Substitutions in a nanobody against a DUF3499 family protein

The target was a DUF3499 family protein from Actinomycetota: MSRRCARPGCGQPADTTLSYDYAQRLVWLDDLHFDNSPANHDLCRRHADRTQPPKGWELRDRRSAAQAAVTLTFAS

The starting nanobody, numbered sequentially along the chain, was: EVQLQASGGGLVQAGGSLRLSCAASRSIANFVLLGWYRQAPGKQRELVASIHFDDLVKYPDSVKGRFAISRDNAENTVYLQMNSLKPEDTAVYYCNTIDNRAEDFWGQGTQVTVSS

The two are predicted to dock like this:
């Protein structure tokens, strides 16, 4: 049972969860959540990498590649 | 303020089709979420279809494969194509947007009645 990219026409296996924080106007990218929440979208790596937030919103990428980059800093 | 006008509802026989339209008073190109909800008497309002800013779509299982949401940014209009209609699809259908300021706007409902 594999979850698939939500982008119409794609069909690739998902590896990313996209979610929204409306109060802070953030779009989050995370490694694929265990829970398949109806409030979120599953994306393949390609489409997750191409995600652009709405104007006035910020994209925050918490996938393992982004987390690896953070561990190289002392401020987080 | 965004004004939304839903239209296209009506009476249709089971198995038939309808196309709902929701015209917005300003550009929808930067909206975060465009959606359709429905509410039957005595029931809670439920999501029927949504399309996000990057064209991600969602449908509940009850309508998946039968309904299709789309948008036309040049016309500032959101559509809901409803095919293979069933009596249980009878409801008032509302369009909804969340703009890029995360403000929520609702249109007036349009009645859809599907006869058996």
């Amino acid at each position: 049972m594999s979850r698939r990219c939500a982008r119409p026409g794609c069909g690739q296996p998902a590896d990313t969860t996209l979610s929204y924080d409306y109060a802070q106007r953030l779009v989050w990218l995370d490694d694929l959540h265990f829970d398949n929440s109806p409030a979120n979208h599953d994306l393949c790596r390609r489409h997750a990498d191409r995600t652009q937030p709405p104007k006035g919103w910020e994209l925050r990428d918490r996938r393992s590649a982004a987390q690896a980059a953070v561990t190289l800093t002392f401020a987080s | 303020e965004v004004q939304l006008q839903a239209s296209g509802g009506g009476l249709v026989q089971a198995g038939g089709s309808l196309r709902l339209s929701c015209a917005a008073s300003r550009s929808i190109a930067n909206f975060v979420l465009l959606g359709w909800y429905r509410q039957a008497p005595g029931k809670q309002r439920e999501l029927v279809a949504s399309i996000h800013f990057d064209d991600l779509v969602k449908y509940p299982d009850s309508v998946k494969g039968r309904f299709a949401i789309s948008r036309d940014n040049a016309e500032n209009t959101v559509y809901l194509q409803m095919n293979s209609l069933k009596p249980e699809d009878t409801a008032v259908y509302y369009c909804n947007t969340i703009d890029n300021r995360a403000e929520d706007f609702w249109g007036q409902g349009t009645q859809v009645t599907v006869s058996s």

All structures and binding outcomes described here were predicted by a computer model, and none was measured.

The first variant, F53Y in the binder's CDR2, was predicted to bind more tightly than the starting design. Phe53 had rested against the target's Tyr20, Val27, Pro53 and Pro54. Tyrosine kept all of these except Val27 and added a hydrogen bond to the backbone of target Gln52, while binder Asp54 gained one to target Tyr20. The hydroxyl probably let the ring engage a polar group without giving up the prolines. This variant became the reference, the design on which substitutions were made and against which they were judged.

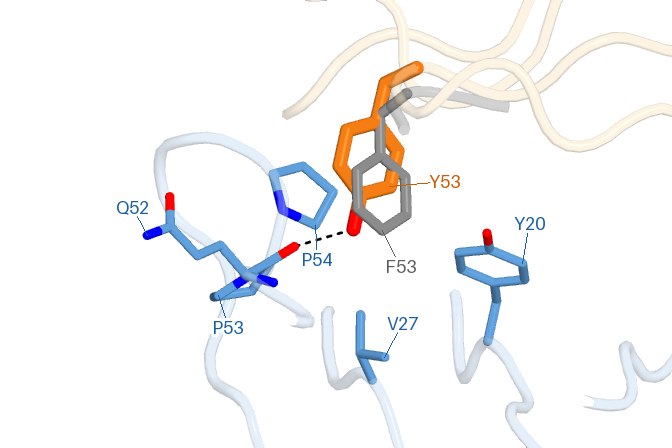
F53Y is shown with the old side chain in gray, the new one in orange, and target Tyr20, Val27, Gln52, Pro53 and Pro54 in blue. In every panel, a dashed line is a polar contact in that particular model; only those that persist from model to model count as bonds in the text.

With V32Y, in CDR1, the modelled interaction became far weaker. In the reference, the valine nestled against the target's Tyr22, Pro54 and Trp57. The tyrosine variant could not be placed reliably on the target, so its contacts are unknown, but a large ring may simply not fit where the compact valine did.

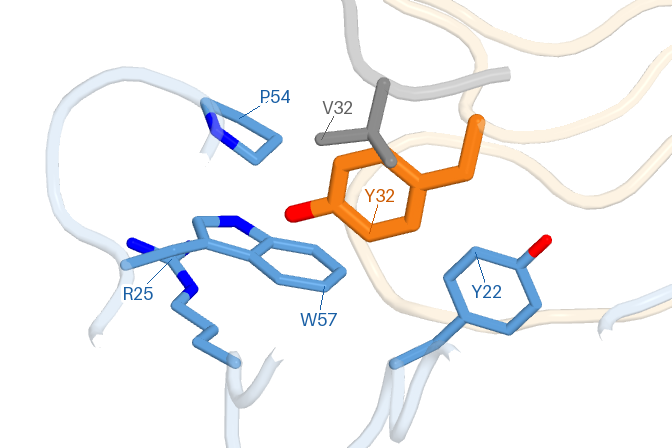
V32Y is shown with target Tyr22, Arg25, Pro54 and Trp57.

N30I, also in CDR1, left predicted affinity about where it was. Neither asparagine nor isoleucine made a lasting contact with the target, so the added hydrophobic surface apparently had no partner. Binder Val32 lost its packing against target Tyr22 at no evident cost, and the reference stayed as it was.

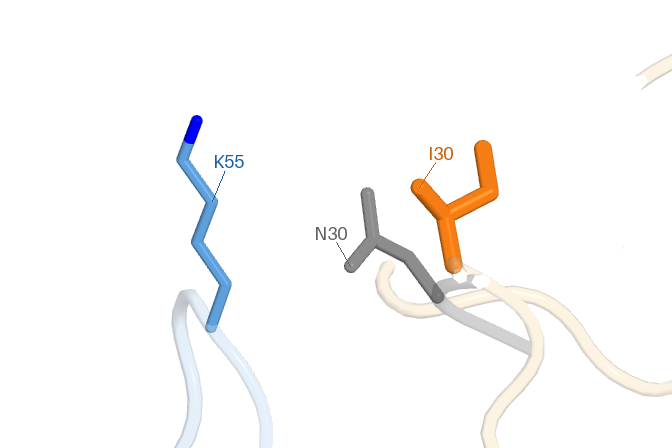
N30I is shown with target Lys55.

The CDR2 substitution D54F was expected to reduce affinity. Asp54 had been hydrogen bonded to target Tyr20 and, through its own backbone, to target Arg7. With phenylalanine, no dependable binding arrangement emerged. A bulky side chain that cannot form such bonds seems a poor replacement for a small carboxylate beside a hydroxyl and a positive charge.

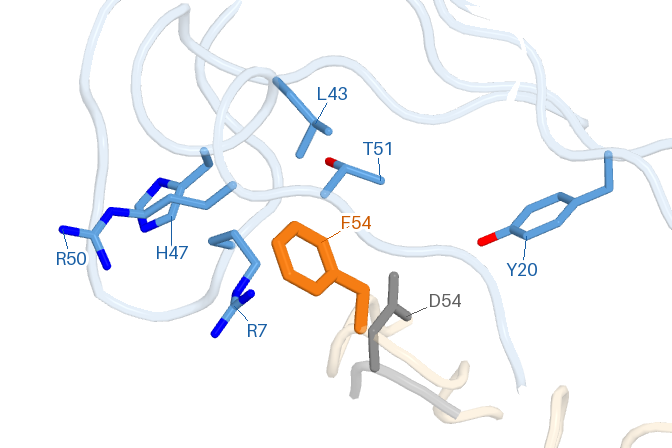
D54F is shown among target Arg7, Tyr20, Leu43, His47, Arg50 and Thr51.

In CDR3, A102R came out behind the reference in the prediction. The alanine had lain against target Tyr22 and Arg25, whereas the position of the arginine variant on the target was uncertain. Bringing a long, positively charged side chain up to Arg25 could plausibly have caused repulsion, crowding or both.

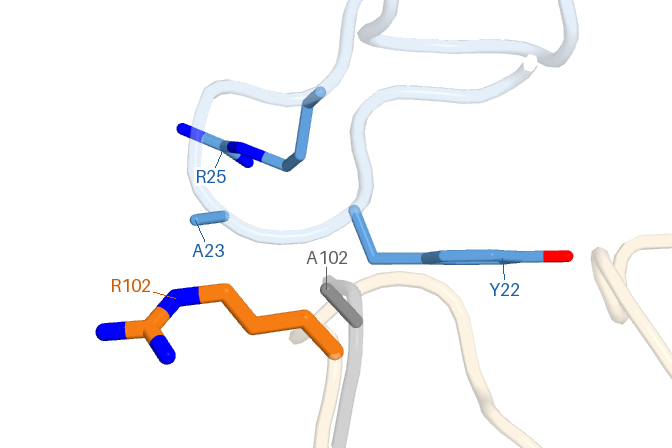
The A102R variant is laid onto the earlier design's pose, with target Tyr22, Ala23 and Arg25.

A102I, at the same position, made little difference to predicted binding and was not kept. Isoleucine preserved the contacts with target Tyr22 and Arg25 and reached Trp57 as well, but binder Ile98 came away from Tyr22. There was evidently room for a branched hydrophobic group, although the gain in one place may have been offset by the loss in the other.

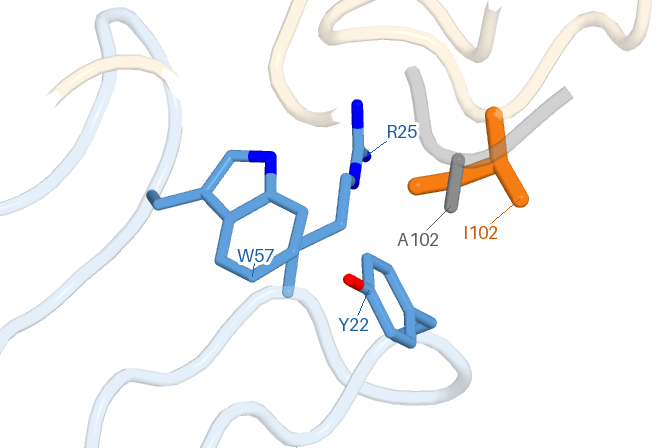
A102I is shown with target Tyr22, Arg25 and Trp57.

The H52F variant, in CDR2, came out roughly level with the reference in the prediction and did not replace it. His52 had leaned on target Tyr20 and hydrogen bonded to Tyr22. Phenylalanine gave up that bond and packed against target Tyr20 and His41. Binder Val32 also lost contact with Tyr22, and binder Asp54 lost its bond to Tyr20. The new ring packing may have compensated, or those interactions may have contributed little.

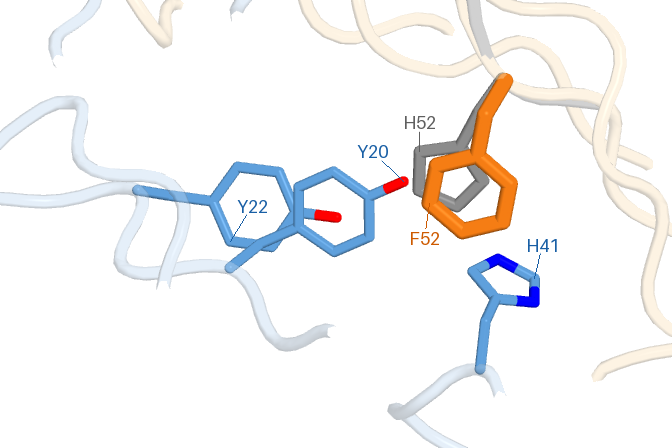
H52F is shown with target Tyr20, Tyr22 and His41.

R101K, in CDR3, was expected to have essentially no effect on affinity. Arginine and lysine alike only grazed target Arg25. Exchanging one long, basic side chain for another at the fringe of the interface changed little of the chemistry that the target encountered.

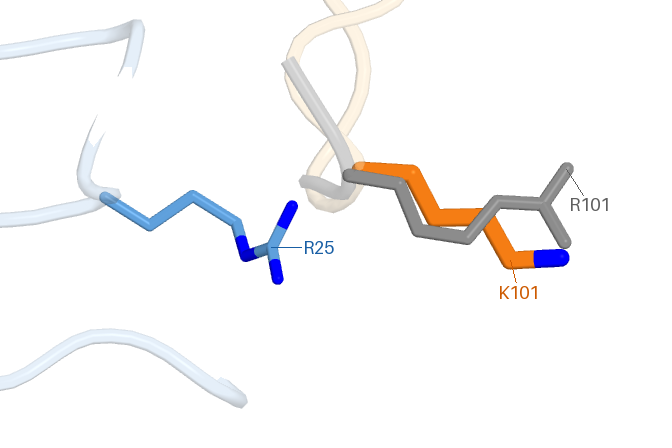
R101K is shown with target Arg25.

L56E, in CDR2, weakened the modelled interaction. Leu56 had sat against the target's Ala6, Arg7, His41 and Leu43. Glutamate contacted Ala6, Leu18, Tyr20 and His41, with a hydrogen bond to Tyr20. Elsewhere, binder Val32 and Val57 gained packing against target Tyr20 and Pro8, respectively, but the bonds from binder Tyr53 to the target's Gln52 backbone and from binder Asp54 to Tyr20 disappeared. Those losses, and the cost of putting a charge in a partly hydrophobic patch, probably outweighed the new contacts.

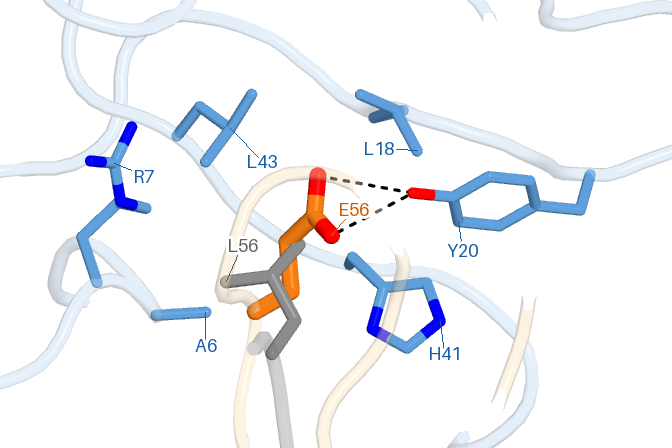
L56E is shown among target Ala6, Arg7, Leu18, Tyr20, His41 and Leu43.

The N30Y variant was predicted to bind about as tightly as the reference. Like asparagine and isoleucine before it, tyrosine found no consistent partner on the target. That even a large aromatic residue went unused suggests that this CDR1 position lay outside the working interface.

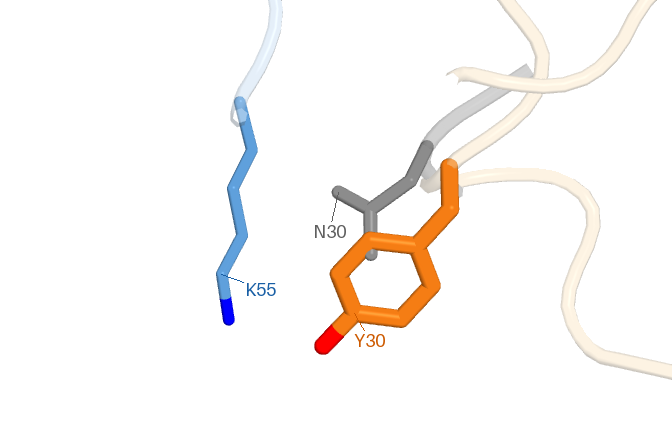
N30Y is shown with target Lys55.

With A102N, the strength of the modelled interaction hardly changed. Asparagine retained the alanine's contact with target Tyr22 but not the one with Arg25. The position thus tolerated neutral side chains of moderate size, whether polar or hydrophobic, which points to length or charge as the earlier problem with arginine.

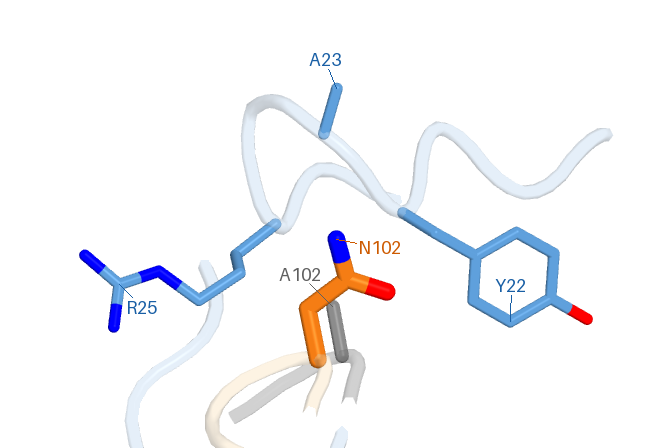
A102N is shown with target Tyr22, Ala23 and Arg25.

V32W was expected to reduce affinity sharply. Where valine had fitted against target Tyr22, Pro54 and Trp57, tryptophan yielded no trustworthy structure of the complex. Together with the tyrosine result, this suggests a limit on size at binder position 32. A target surface lined with rings does not necessarily have space for another.

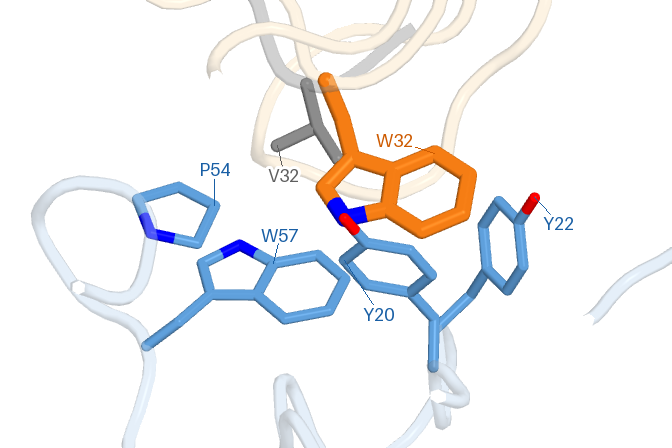
V32W is shown with target Tyr20, Tyr22, Pro54 and Trp57.

The CDR2 variant D55S was predicted to bind more weakly. Asp55 had only brushed target Arg7 and Pro8, and the serine variant had no well-defined placement, so direct contacts do not explain the result. One possibility is that the negative charge helped through a longer-range attraction to Arg7.

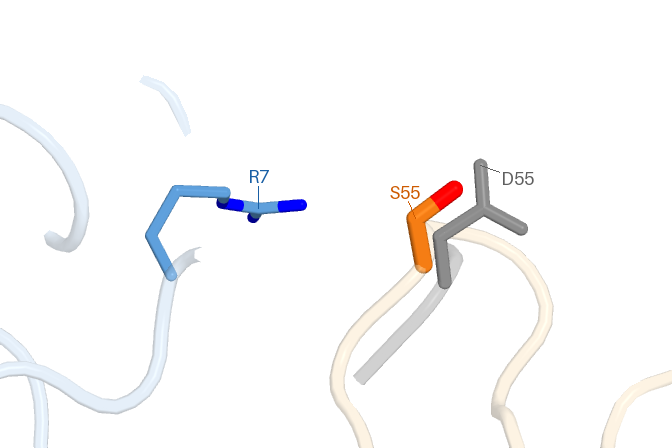
D55S is shown with target Arg7.

D55E came out on a par with the reference in the prediction. Glutamate made the same glancing contact with target Arg7 and Pro8 as aspartate had. Since lengthening the acid was tolerated and replacing it with serine was not, charge may have mattered more here than exact shape.

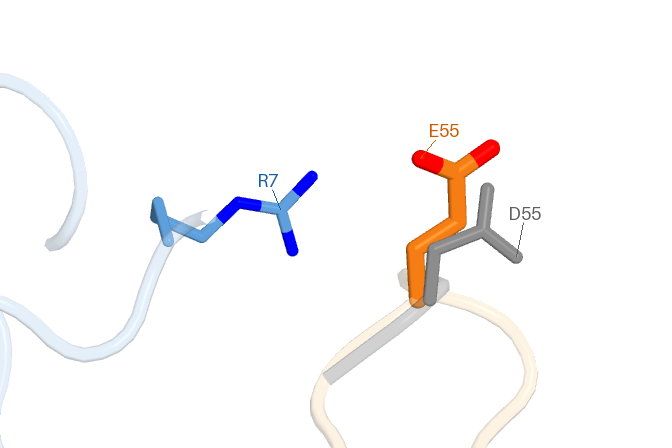
D55E is shown with target Arg7.

Under L56Q, the modelled interaction grew weaker. The prediction did not settle on a reliable complex, so it is unclear what became of the leucine's contacts with target Ala6, Arg7, His41 and Leu43. Because glutamine is neutral, charge alone could not account for both this result and that of glutamate. The patch seemed to disfavor long polar side chains more generally.

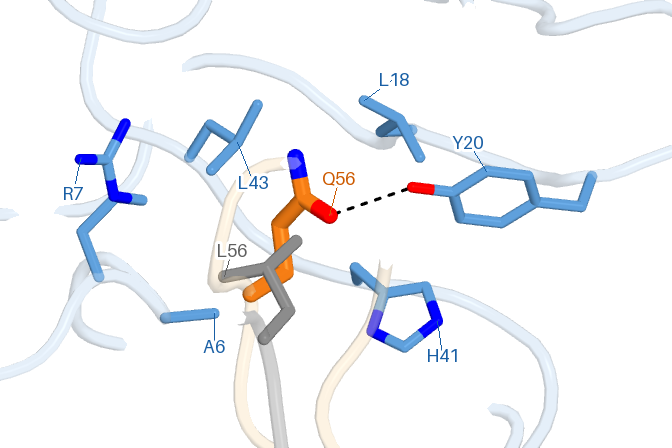
L56Q is shown among target Ala6, Arg7, Leu18, Tyr20, His41 and Leu43.

D54V fell behind the reference in the prediction. The aspartate had offered a backbone hydrogen bond to target Arg7 and a bond to target Tyr20, while the valine variant's binding geometry remained unresolved. Valine is much smaller than phenylalanine, so the shared liability at this position was more likely loss of the carboxylate than bulk alone.

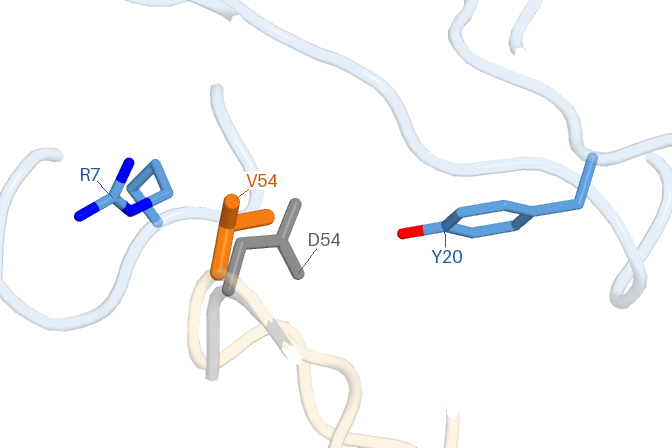
D54V is shown with target Arg7 and Tyr20.

L56A was expected to enhance affinity greatly. Alanine kept the contacts with target Ala6 and His41 and gave up those with Arg7 and Leu43. Around it, other binder residues changed partners on the target: Val32 moved its packing from Tyr22 to Tyr20, His52 moved its hydrogen bond the same way, and Asp54 bonded to His41 in place of Tyr20. Leucine, despite its broader contacts, may have been propping the loop away from a better fit, which the similarly long glutamate and glutamine would not have remedied. F53Y/L56A became the reference.

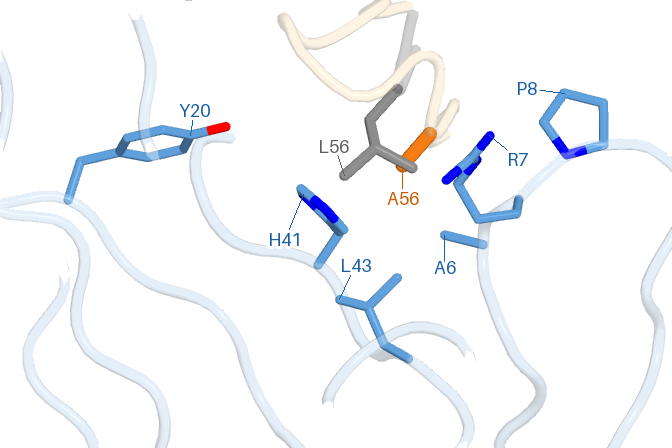
L56A is shown among target Ala6, Arg7, Pro8, Tyr20, His41 and Leu43.

K58F, in CDR2, gave a variant predicted to bind more weakly than this new reference. Lys58 had hydrogen bonded to the backbone of target Ser37 and Asn40 and lain along Pro38, whereas phenylalanine held no stable contact. Binder Tyr53 also lost its packing and hydrogen bond with target Gln52. Binder His52 switched its bond from target Tyr20 to Tyr22, binder Val32 regained Tyr22, and the binder's Asp54 backbone bonded to Tyr20. The likeliest cause of the decline was loss of the lysine amino group, which can donate hydrogen bonds to backbone carbonyls as a phenyl ring cannot.

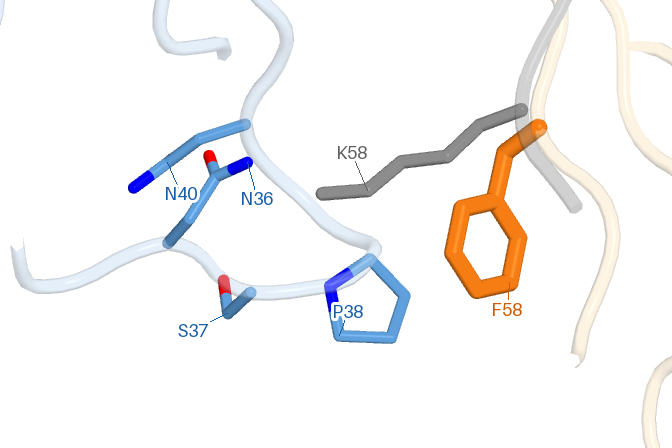
K58F is shown with target Asn36, Ser37, Pro38 and Asn40.

H52N came out ahead of the reference in the prediction. His52 had hydrogen bonded to target Tyr20 and His41 and packed against Ala39 and His41, and asparagine kept only the bond to Tyr20. However, binder Ser50 now bonded to His41, binder Tyr53 bonded to target Thr51, and binder Asp54 formed a salt bridge with target Arg7. In exchange, Tyr53 lost its Tyr20 packing and its bond to the target's Gln52 backbone, and Asp54 released His41. A smaller polar residue may have allowed a resettling of the loop that the histidine and phenylalanine rings did not. The substitution was kept.

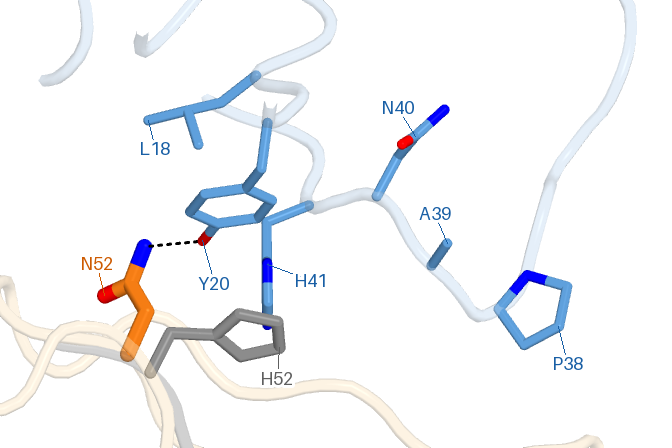
H52N is shown among target Leu18, Tyr20, Pro38, Ala39, Asn40 and His41.

The best design overall was H52N/F53Y/L56A, which had a confidently modelled interface and was predicted to bind far more tightly than the starting nanobody. Its sequence was: EVQLQASGGGLVQAGGSLRLSCAASRSIANFVLLGWYRQAPGKQRELVASINYDDAVKYPDSVKGRFAISRDNAENTVYLQMNSLKPEDTAVYYCNTIDNRAEDFWGQGTQVTVSS

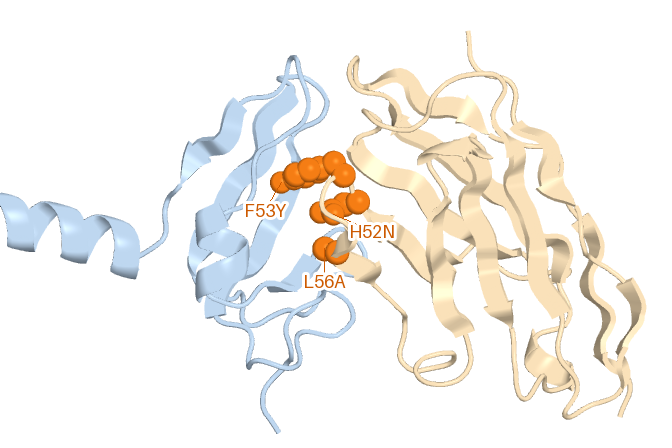
The whole final complex is shown with the target in pale blue, the binder in pale orange and the H52N/F53Y/L56A side chains as orange spheres.

Against this target, the predictions favored an interface carried mainly by the binder's CDR2. They preferred tyrosine at position 53, lying against target Gln52, Pro53 and Pro54 and bonding to Thr51, and aspartate at 54, pairing with target Arg7 and also bonding to Thr51. Lysine at 58 supplied hydrogen bonds to target Asn36 and the backbone of Ser37 and Asn40, and either acid served at 55. Smaller residues did best at 52 and 56, with asparagine bonding to target Tyr20 and alanine fitting against target Ala6 and His41. Both improved predicted binding while making fewer contacts of their own.

Outside that loop, the predictions favored the compact valine at binder position 32, against target Tyr20, Pro54 and Trp57, and a small or medium neutral residue at 102, beside target Tyr22. Further support came from binder Leu47 on target Pro38, Ser50 on His41, Val57 on Ala6 and Pro8, Ile98 on Tyr22, and Asn100 on Lys55 and Trp57, although these positions were never varied. The substitutions at 30 and 101 offered no predicted gain. What the predictions argued against in the binder was a large aromatic at 32, a hydrophobic residue at 54, loss of the acid at 55, a long side chain at 56 (especially a polar one), phenylalanine at 58 and arginine at 102.